Biochemist: The target is a toxin from Agrobacterium, possibly a single domain of it: MRAYRLTPKAQIDLELIWDYTEKSWGVSQAEVYVQSIRKTLEGLADGSVISQSAEHIRKKYRKSLIGSHIIFFKENNNAVEVVRILHHRMDTSRL

The starting binder is a nanobody: QVQLVESGGGLVQAGDSLTLSCAASGRTFFILTYGWFRQHPGKEREFVASISGSGSSTYYADSVKGRFTISRDDVKNMVYLQMNSLKPEDTAVYYCAAGYLNSLTITEDDVTYWGQGTQVTVSS

Modelled complex:
Amino acid sequence: MRAYRLTPKAQIDLELIWDYTEKSWGVSQAEVYVQSIRKTLEGLADGSVISQSAEHIRKKYRKSLIGSHIIFFKENNNAVEVVRILHHRMDTSRL
Amino acid sequence: QVQLVESGGGLVQAGDSLTLSCAASGRTFFILTYGWFRQHPGKEREFVASISGSGSSTYYADSVKGRFTISRDDVKNMVYLQMNSLKPEDTAVYYCAAGYLNSLTITEDDVTYWGQGTQVTVSS
Repeated sequence: MRAYRLTPKAQIDLELIWDYTEKSWGVSQAEVYVQSIRKTLEGLADGSVISQSAEHIRKKYRKSLIGSHIIFFKENNNAVEVVRILHHRMDTSRL
Repeated sequence: QVQLVESGGGLVQAGDSLTLSCAASGRTFFILTYGWFRQHPGKEREFVASISGSGSSTYYADSVKGRFTISRDDVKNMVYLQMNSLKPEDTAVYYCAAGYLNSLTITEDDVTYWGQGTQVTVSS
């Protein structure tokens, strides 16, 4: 079974998502939301969650929407490497 | 940022039990996979046990399987290592560790955060 891991930038993205969600809606909502991100990451790794090509941004990149965010990742036979977790309203012409 | 602080180490006799605790502080406690490593005198650190962010998956080194149990308490942000039937060869500094992954095994390269370590000494 494939695993996932987050790059240092994706780790920071996730910590910022927690901070924003906690300030806006409290700890319980931040827990629920970040757990939904974790479940999506697990599904990307085991193949149960469908993703889309993001090769218009960078070769071999894929993306998957979760809530208000897009998970950008690369993958191989052994792992899913999460490179960024960005708010979907952050226009990716920006990338 | 996550900080890890171990406690519960000490001197015990062979056959005794001991519970190590790891207090985790930080915003993303439940997404991290936690583990314990240990370092014998003059040796490299070795993997002992790990527990996933969901708590549903645990993994143990062969040398401790059946004797040690890892668990987590998401309300208290604590990770525990219950060590039973301790042997002199379990004498080591035990480190709490955490990483942003869901792998069945953890290597040192997978670890993002390390604790300071707690000494466990098992006398004959």

Where do they meet?

Structural biologist: The structures and outcomes here all come from computed models of the complex, with nothing measured. The site spans a target strand, A3 to L6, and a helical surface that includes Q11, L14, E15, W18, E31, V34, Q35 and R38. The binder's CDR1 loop lies on the helices, while CDR3 reaches both strand and helix. Numbering is sequential along each chain and follows no antibody scheme.

Biochemist: With that design as the baseline, what do R27M, F30W and I31V do together in CDR1?

Structural biologist: Predicted affinity falls. In the baseline, binder R27 lies against target W18 and forms a salt bridge with D19, F30 nestles among target W18, E31, V34 and Q35, and I31 meets target L14 and R38. The variant has no reliable pose. Tryptophan may be too bulky, but no single swap can be blamed, and none is kept.

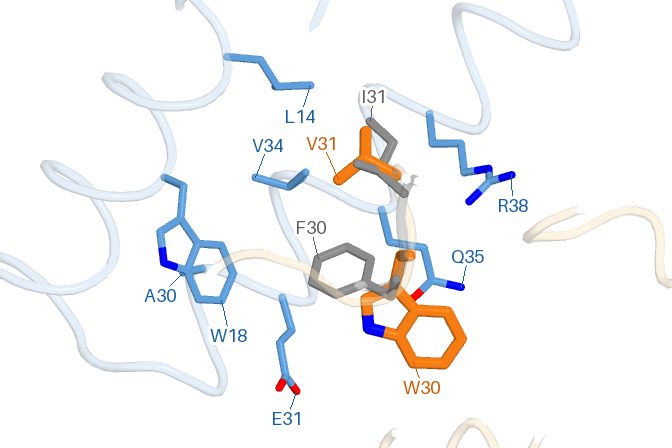
Binder swaps F30W and I31V near target L14, W18, V34 and R38, with old side chains gray, new ones orange and target residues blue. Dashes in these pictures mark polar contacts in a single prediction; the description keeps to bonds found in a majority of the models.

Biochemist: What about L101F, in CDR3?

Structural biologist: It underperforms in silico, so leucine stays. L101 rests against target R5, an arginine whose long aliphatic stem can suit a nonpolar neighbor. A rigid ring may fit less well there, though the variant's placement is too uncertain to show it.

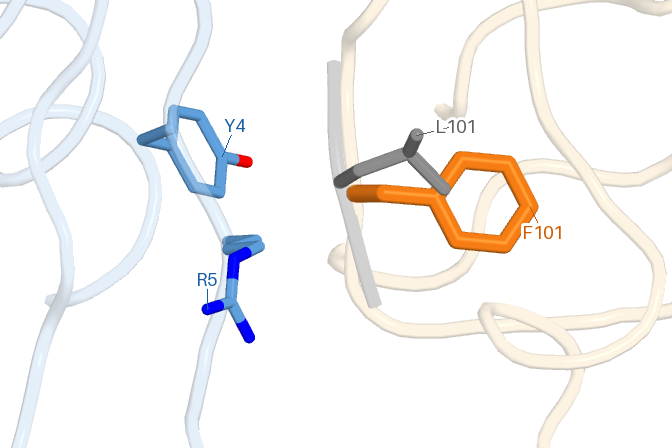
Binder swap L101F beside target Y4 and R5.

Biochemist: And R27P on its own?

Structural biologist: Predicted affinity rises, and this becomes the baseline. Proline gives up the salt bridge to target D19 but keeps contact with W18, and binder Y100 gains packing against target E15. Proline rings often sit well on aromatic faces, and its restricted backbone may also steady the loop.

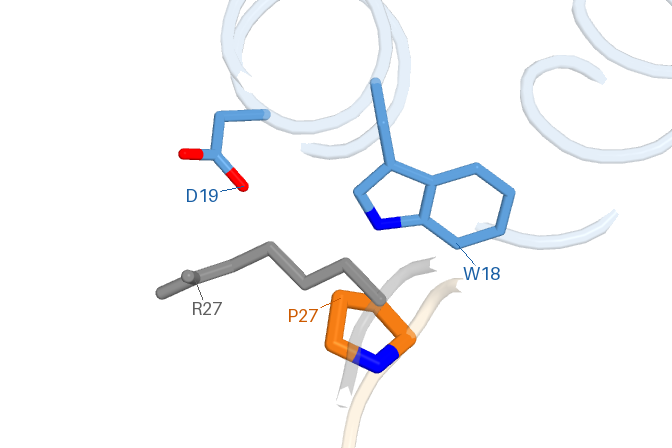
Binder swap R27P beside target W18 and D19.

Biochemist: How does F30E fare, further along CDR1?

Structural biologist: It is predicted to be strongly deleterious. In the baseline, F30 packs among target W18, E31, V34 and Q35, and its backbone hydrogen-bonds to target R38. Glutamate yields no dependable pose. It probably costs a lot to bury a charge in place of a hydrophobic ring, especially beside the target's acidic E31.

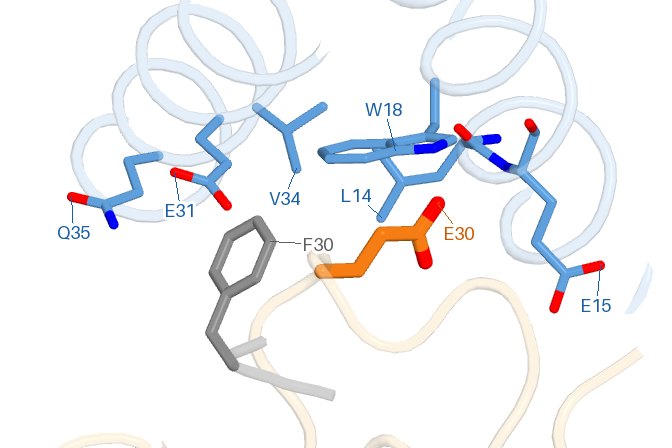
Binder swap F30E, overlaid on the earlier design's pose, among target W18, E31, V34 and Q35.

Biochemist: What does S103A do in CDR3?

Structural biologist: Predicted affinity drops, so serine remains. It only grazes target A3 and Y4, and alanine only grazes A3 and R5. Such faint contacts don't explain the loss.

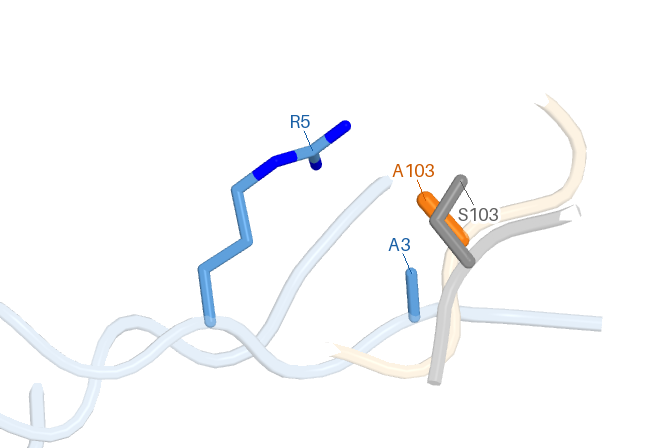
Binder swap S103A near target A3 and R5.

Biochemist: And Y100N, in the same loop?

Structural biologist: That variant underperforms badly in silico. Binder Y100 makes a backbone-to-backbone hydrogen bond with target L6, lies against L6, Q11, L14 and E15, and hydrogen-bonds to E15. The asparagine variant can't be placed with confidence. Its short polar side chain presumably cannot cover the surface that the ring does.

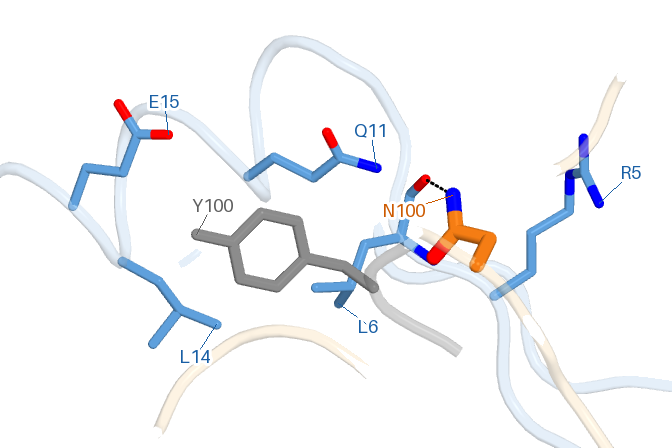
Binder swap Y100N among target L6, Q11, L14 and E15.

Biochemist: Back in CDR1, what happens with P27G?

Structural biologist: The swap is predicted to be deleterious, and proline stays. Glycine hardly reaches target W18, where proline packed, and a new contact between binder I31 and target V34 doesn't make up the difference. That fits the idea that proline supplies both surface and stiffness.

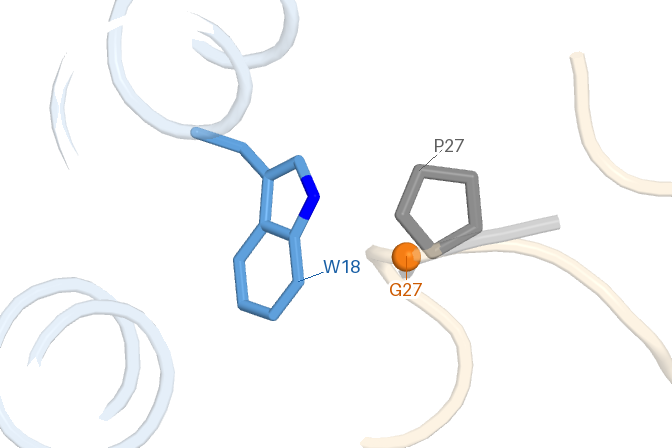
Binder swap P27G beside target W18.

Biochemist: How does F30S compare with the baseline?

Structural biologist: Predicted affinity falls. Serine loses the ring's packing on target W18 and V34 and merely brushes E31, Q35 and R38. Over in CDR3, binder N102 also loses its contact with target A3 and a hydrogen bond to the Y4 backbone. This suggests that F30 helps seat the whole binder.

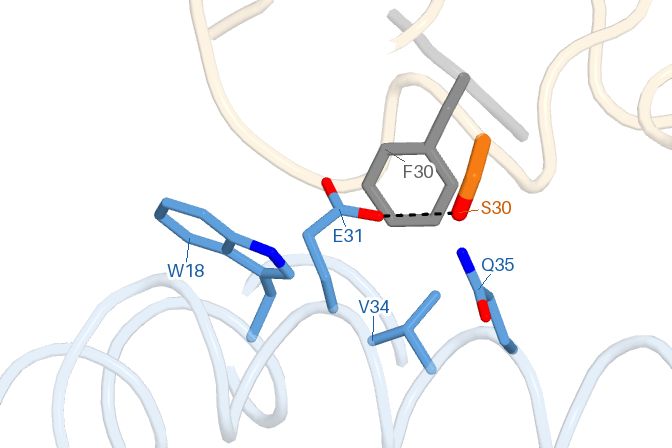
Binder swap F30S among target W18, E31, V34 and Q35.

Biochemist: Suppose P27M is combined with D110G and T112N in CDR3?

Structural biologist: Predicted affinity falls steeply. In the baseline, binder P27 rests on target W18, D110 forms a salt bridge with target R5, and T112 touches and hydrogen-bonds to target Q11. No trustworthy pose emerges for the variant. Glycine cannot supply the salt bridge, but its share of the loss is unknown.

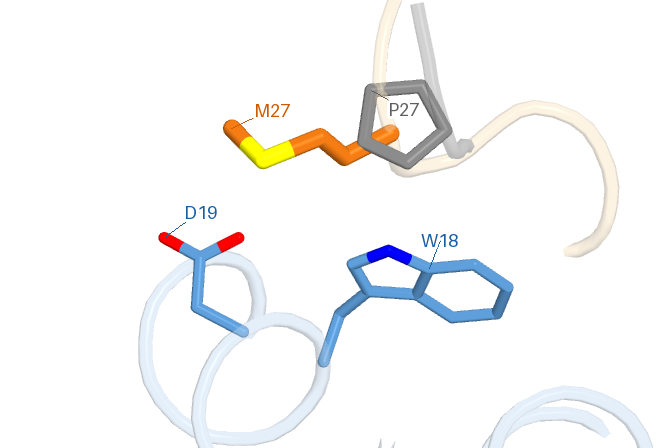
Binder swap P27M near target W18 and D19.

Biochemist: What is the result for L101Y?

Structural biologist: It underperforms by a wide margin in silico. Leucine's packing against target R5 gives way to an uncertain pose. Since phenylalanine also loses ground, I infer that this spot suits a branched aliphatic side chain better than an aromatic one.

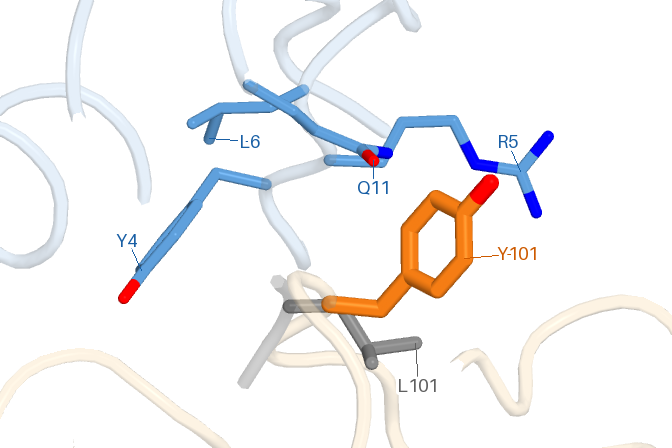
Binder swap L101Y near target Y4, R5, L6 and Q11.

Biochemist: And S56G, over in CDR2?

Structural biologist: It is predicted to be beneficial and joins R27P in the baseline. Neither serine nor glycine makes a consistent contact with the target, so the interface offers no explanation. Glycine might ease a turn in the loop, but that is conjecture.

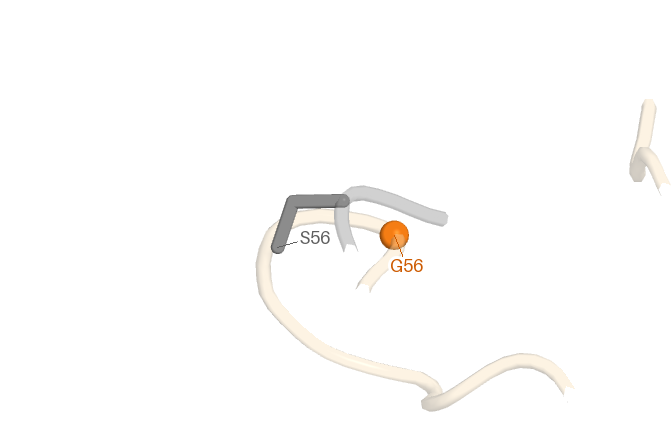
Binder swap S56G, with no target residue near enough to draw.

Biochemist: What comes of P27R, T28S and Y100W together?

Structural biologist: The combination is predicted to be highly deleterious. Binder P27 and T28 both lean on target W18, while Y100 spans target L6, Q11, L14 and E15, and the variant has no convincing pose. It undoes the favorable proline, removes threonine's methyl group, and trades tyrosine for a larger ring system without the hydroxyl. Any of these could contribute.

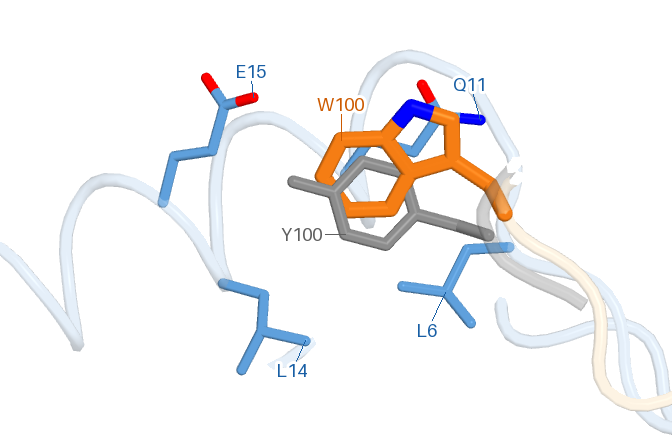
Binder swap Y100W among target L6, Q11, L14 and E15.

Biochemist: How about T112S in CDR3?

Structural biologist: It is predicted to be about neutral, and the baseline keeps threonine. Serine retains the hydrogen bond to target Q11 but loses the packing against it, so the methyl group appears to add little.

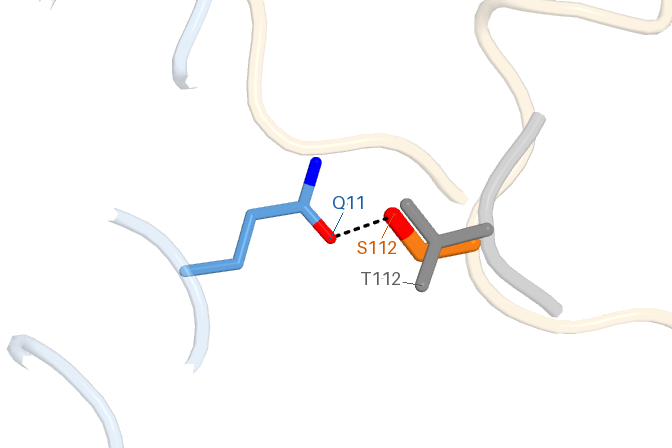
Binder swap T112S beside target Q11.

Biochemist: And N102S, in that loop too?

Structural biologist: This one underperforms in silico. Serine preserves the hydrogen bonds to the backbone of target Y4 and still packs on that residue, but asparagine's contact with target A3 is gone. The backbone of binder G53 also loses a hydrogen bond to target R38. Asparagine's longer reach may help it fit along the strand.

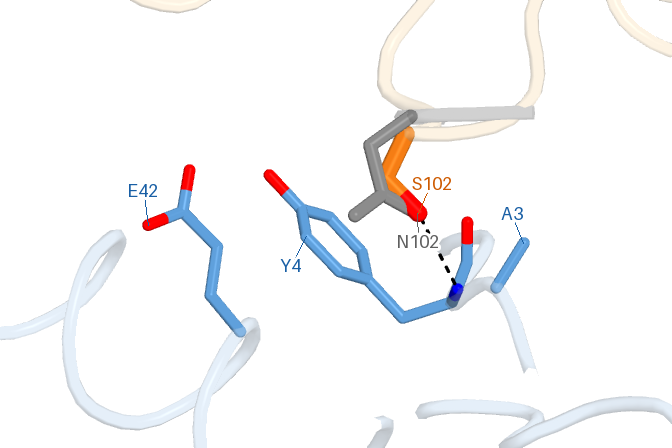
Binder swap N102S near target A3, Y4 and E42.

Biochemist: What about F30Y with L101Q and N102D?

Structural biologist: Predicted affinity drops sharply. Binder F30 had been lodged between target W18 and V34, L101 against target R5, and N102 along target A3 and Y4, whereas the variant's position is unresolved. Each swap adds polarity or charge at a packed site, which may make shedding water costlier, but their effects can't be separated.

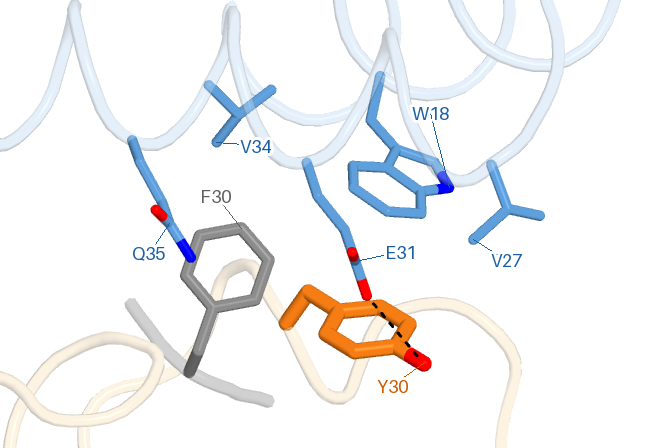
Binder swap F30Y among target W18, E31, V34 and Q35.

Biochemist: And T28L and Y34F in CDR1, with G53A in CDR2?

Structural biologist: That variant outperforms the baseline in silico, and all three swaps are kept. Where binder T28 packed on target W18 alone, leucine covers both W18 and E15. Binder position 34 has no stable target contact before or after. Binder G53 had a backbone hydrogen bond to target R38, which alanine only skims, and Y100 loses its packing on target E15 while keeping the hydrogen bond. Leucine's larger nonpolar surface is a plausible contributor, but no variant isolates it.

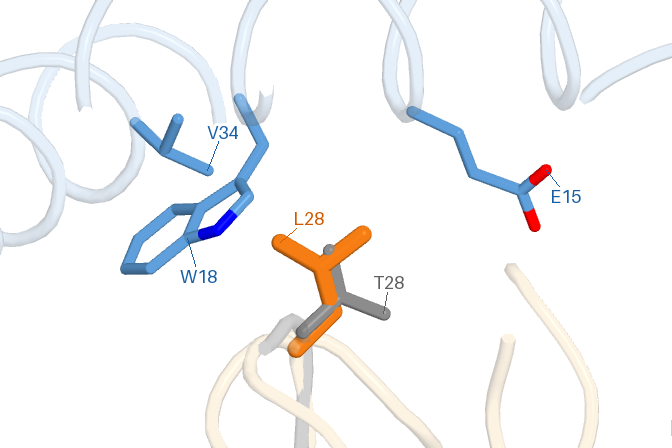
Binder swap T28L near target E15, W18 and V34.

Biochemist: Which design comes out best overall?

Structural biologist: The one carrying R27P, T28L, Y34F, G53A and S56G. It far outperforms the starting design in silico, and its interface is modelled with confidence. Its sequence is: QVQLVESGGGLVQAGDSLTLSCAASGPLFFILTFGWFRQHPGKEREFVASISASGGSTYYADSVKGRFTISRDDVKNMVYLQMNSLKPEDTAVYYCAAGYLNSLTITEDDVTYWGQGTQVTVSS

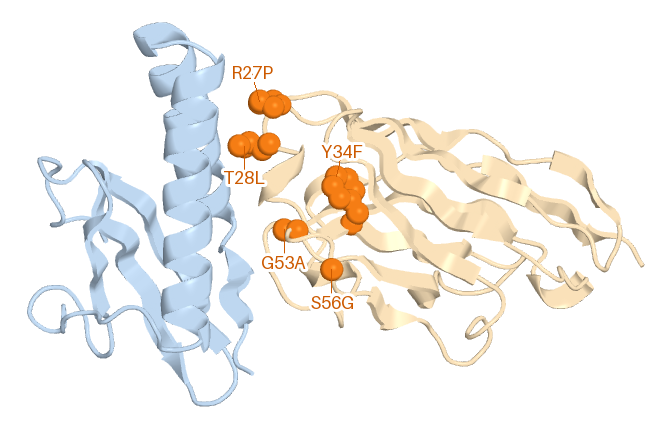
The whole final complex, with the target pale blue, the binder pale orange and side chains that differ from the start as orange spheres.

Biochemist: So what does this target want from a binder?

Structural biologist: On the helices, the predictions favor nonpolar cover around target W18: proline at binder position 27, phenylalanine at 30 and possibly leucine at 28. They also favor tyrosine at 100, which links the target's strand at L6 to its helix at Q11, L14 and E15. Along the strand, they prefer leucine at 101 against target R5 and asparagine at 102 against target A3 and Y4.

Polar contacts complete the modelled interface. Threonine or serine at binder position 112 offers a hydroxyl to target Q11. Binder D110 pairs with target R5 and Y113 hydrogen-bonds to target E15, though neither is tested alone. The predictions also favor glycine at binder position 56 and serine at 103, for reasons the contacts don't reveal.

They argue against glycine at 27, an acidic or small polar side chain at 30, a short amide at 100, aromatic rings at 101, and shortening 102 to serine.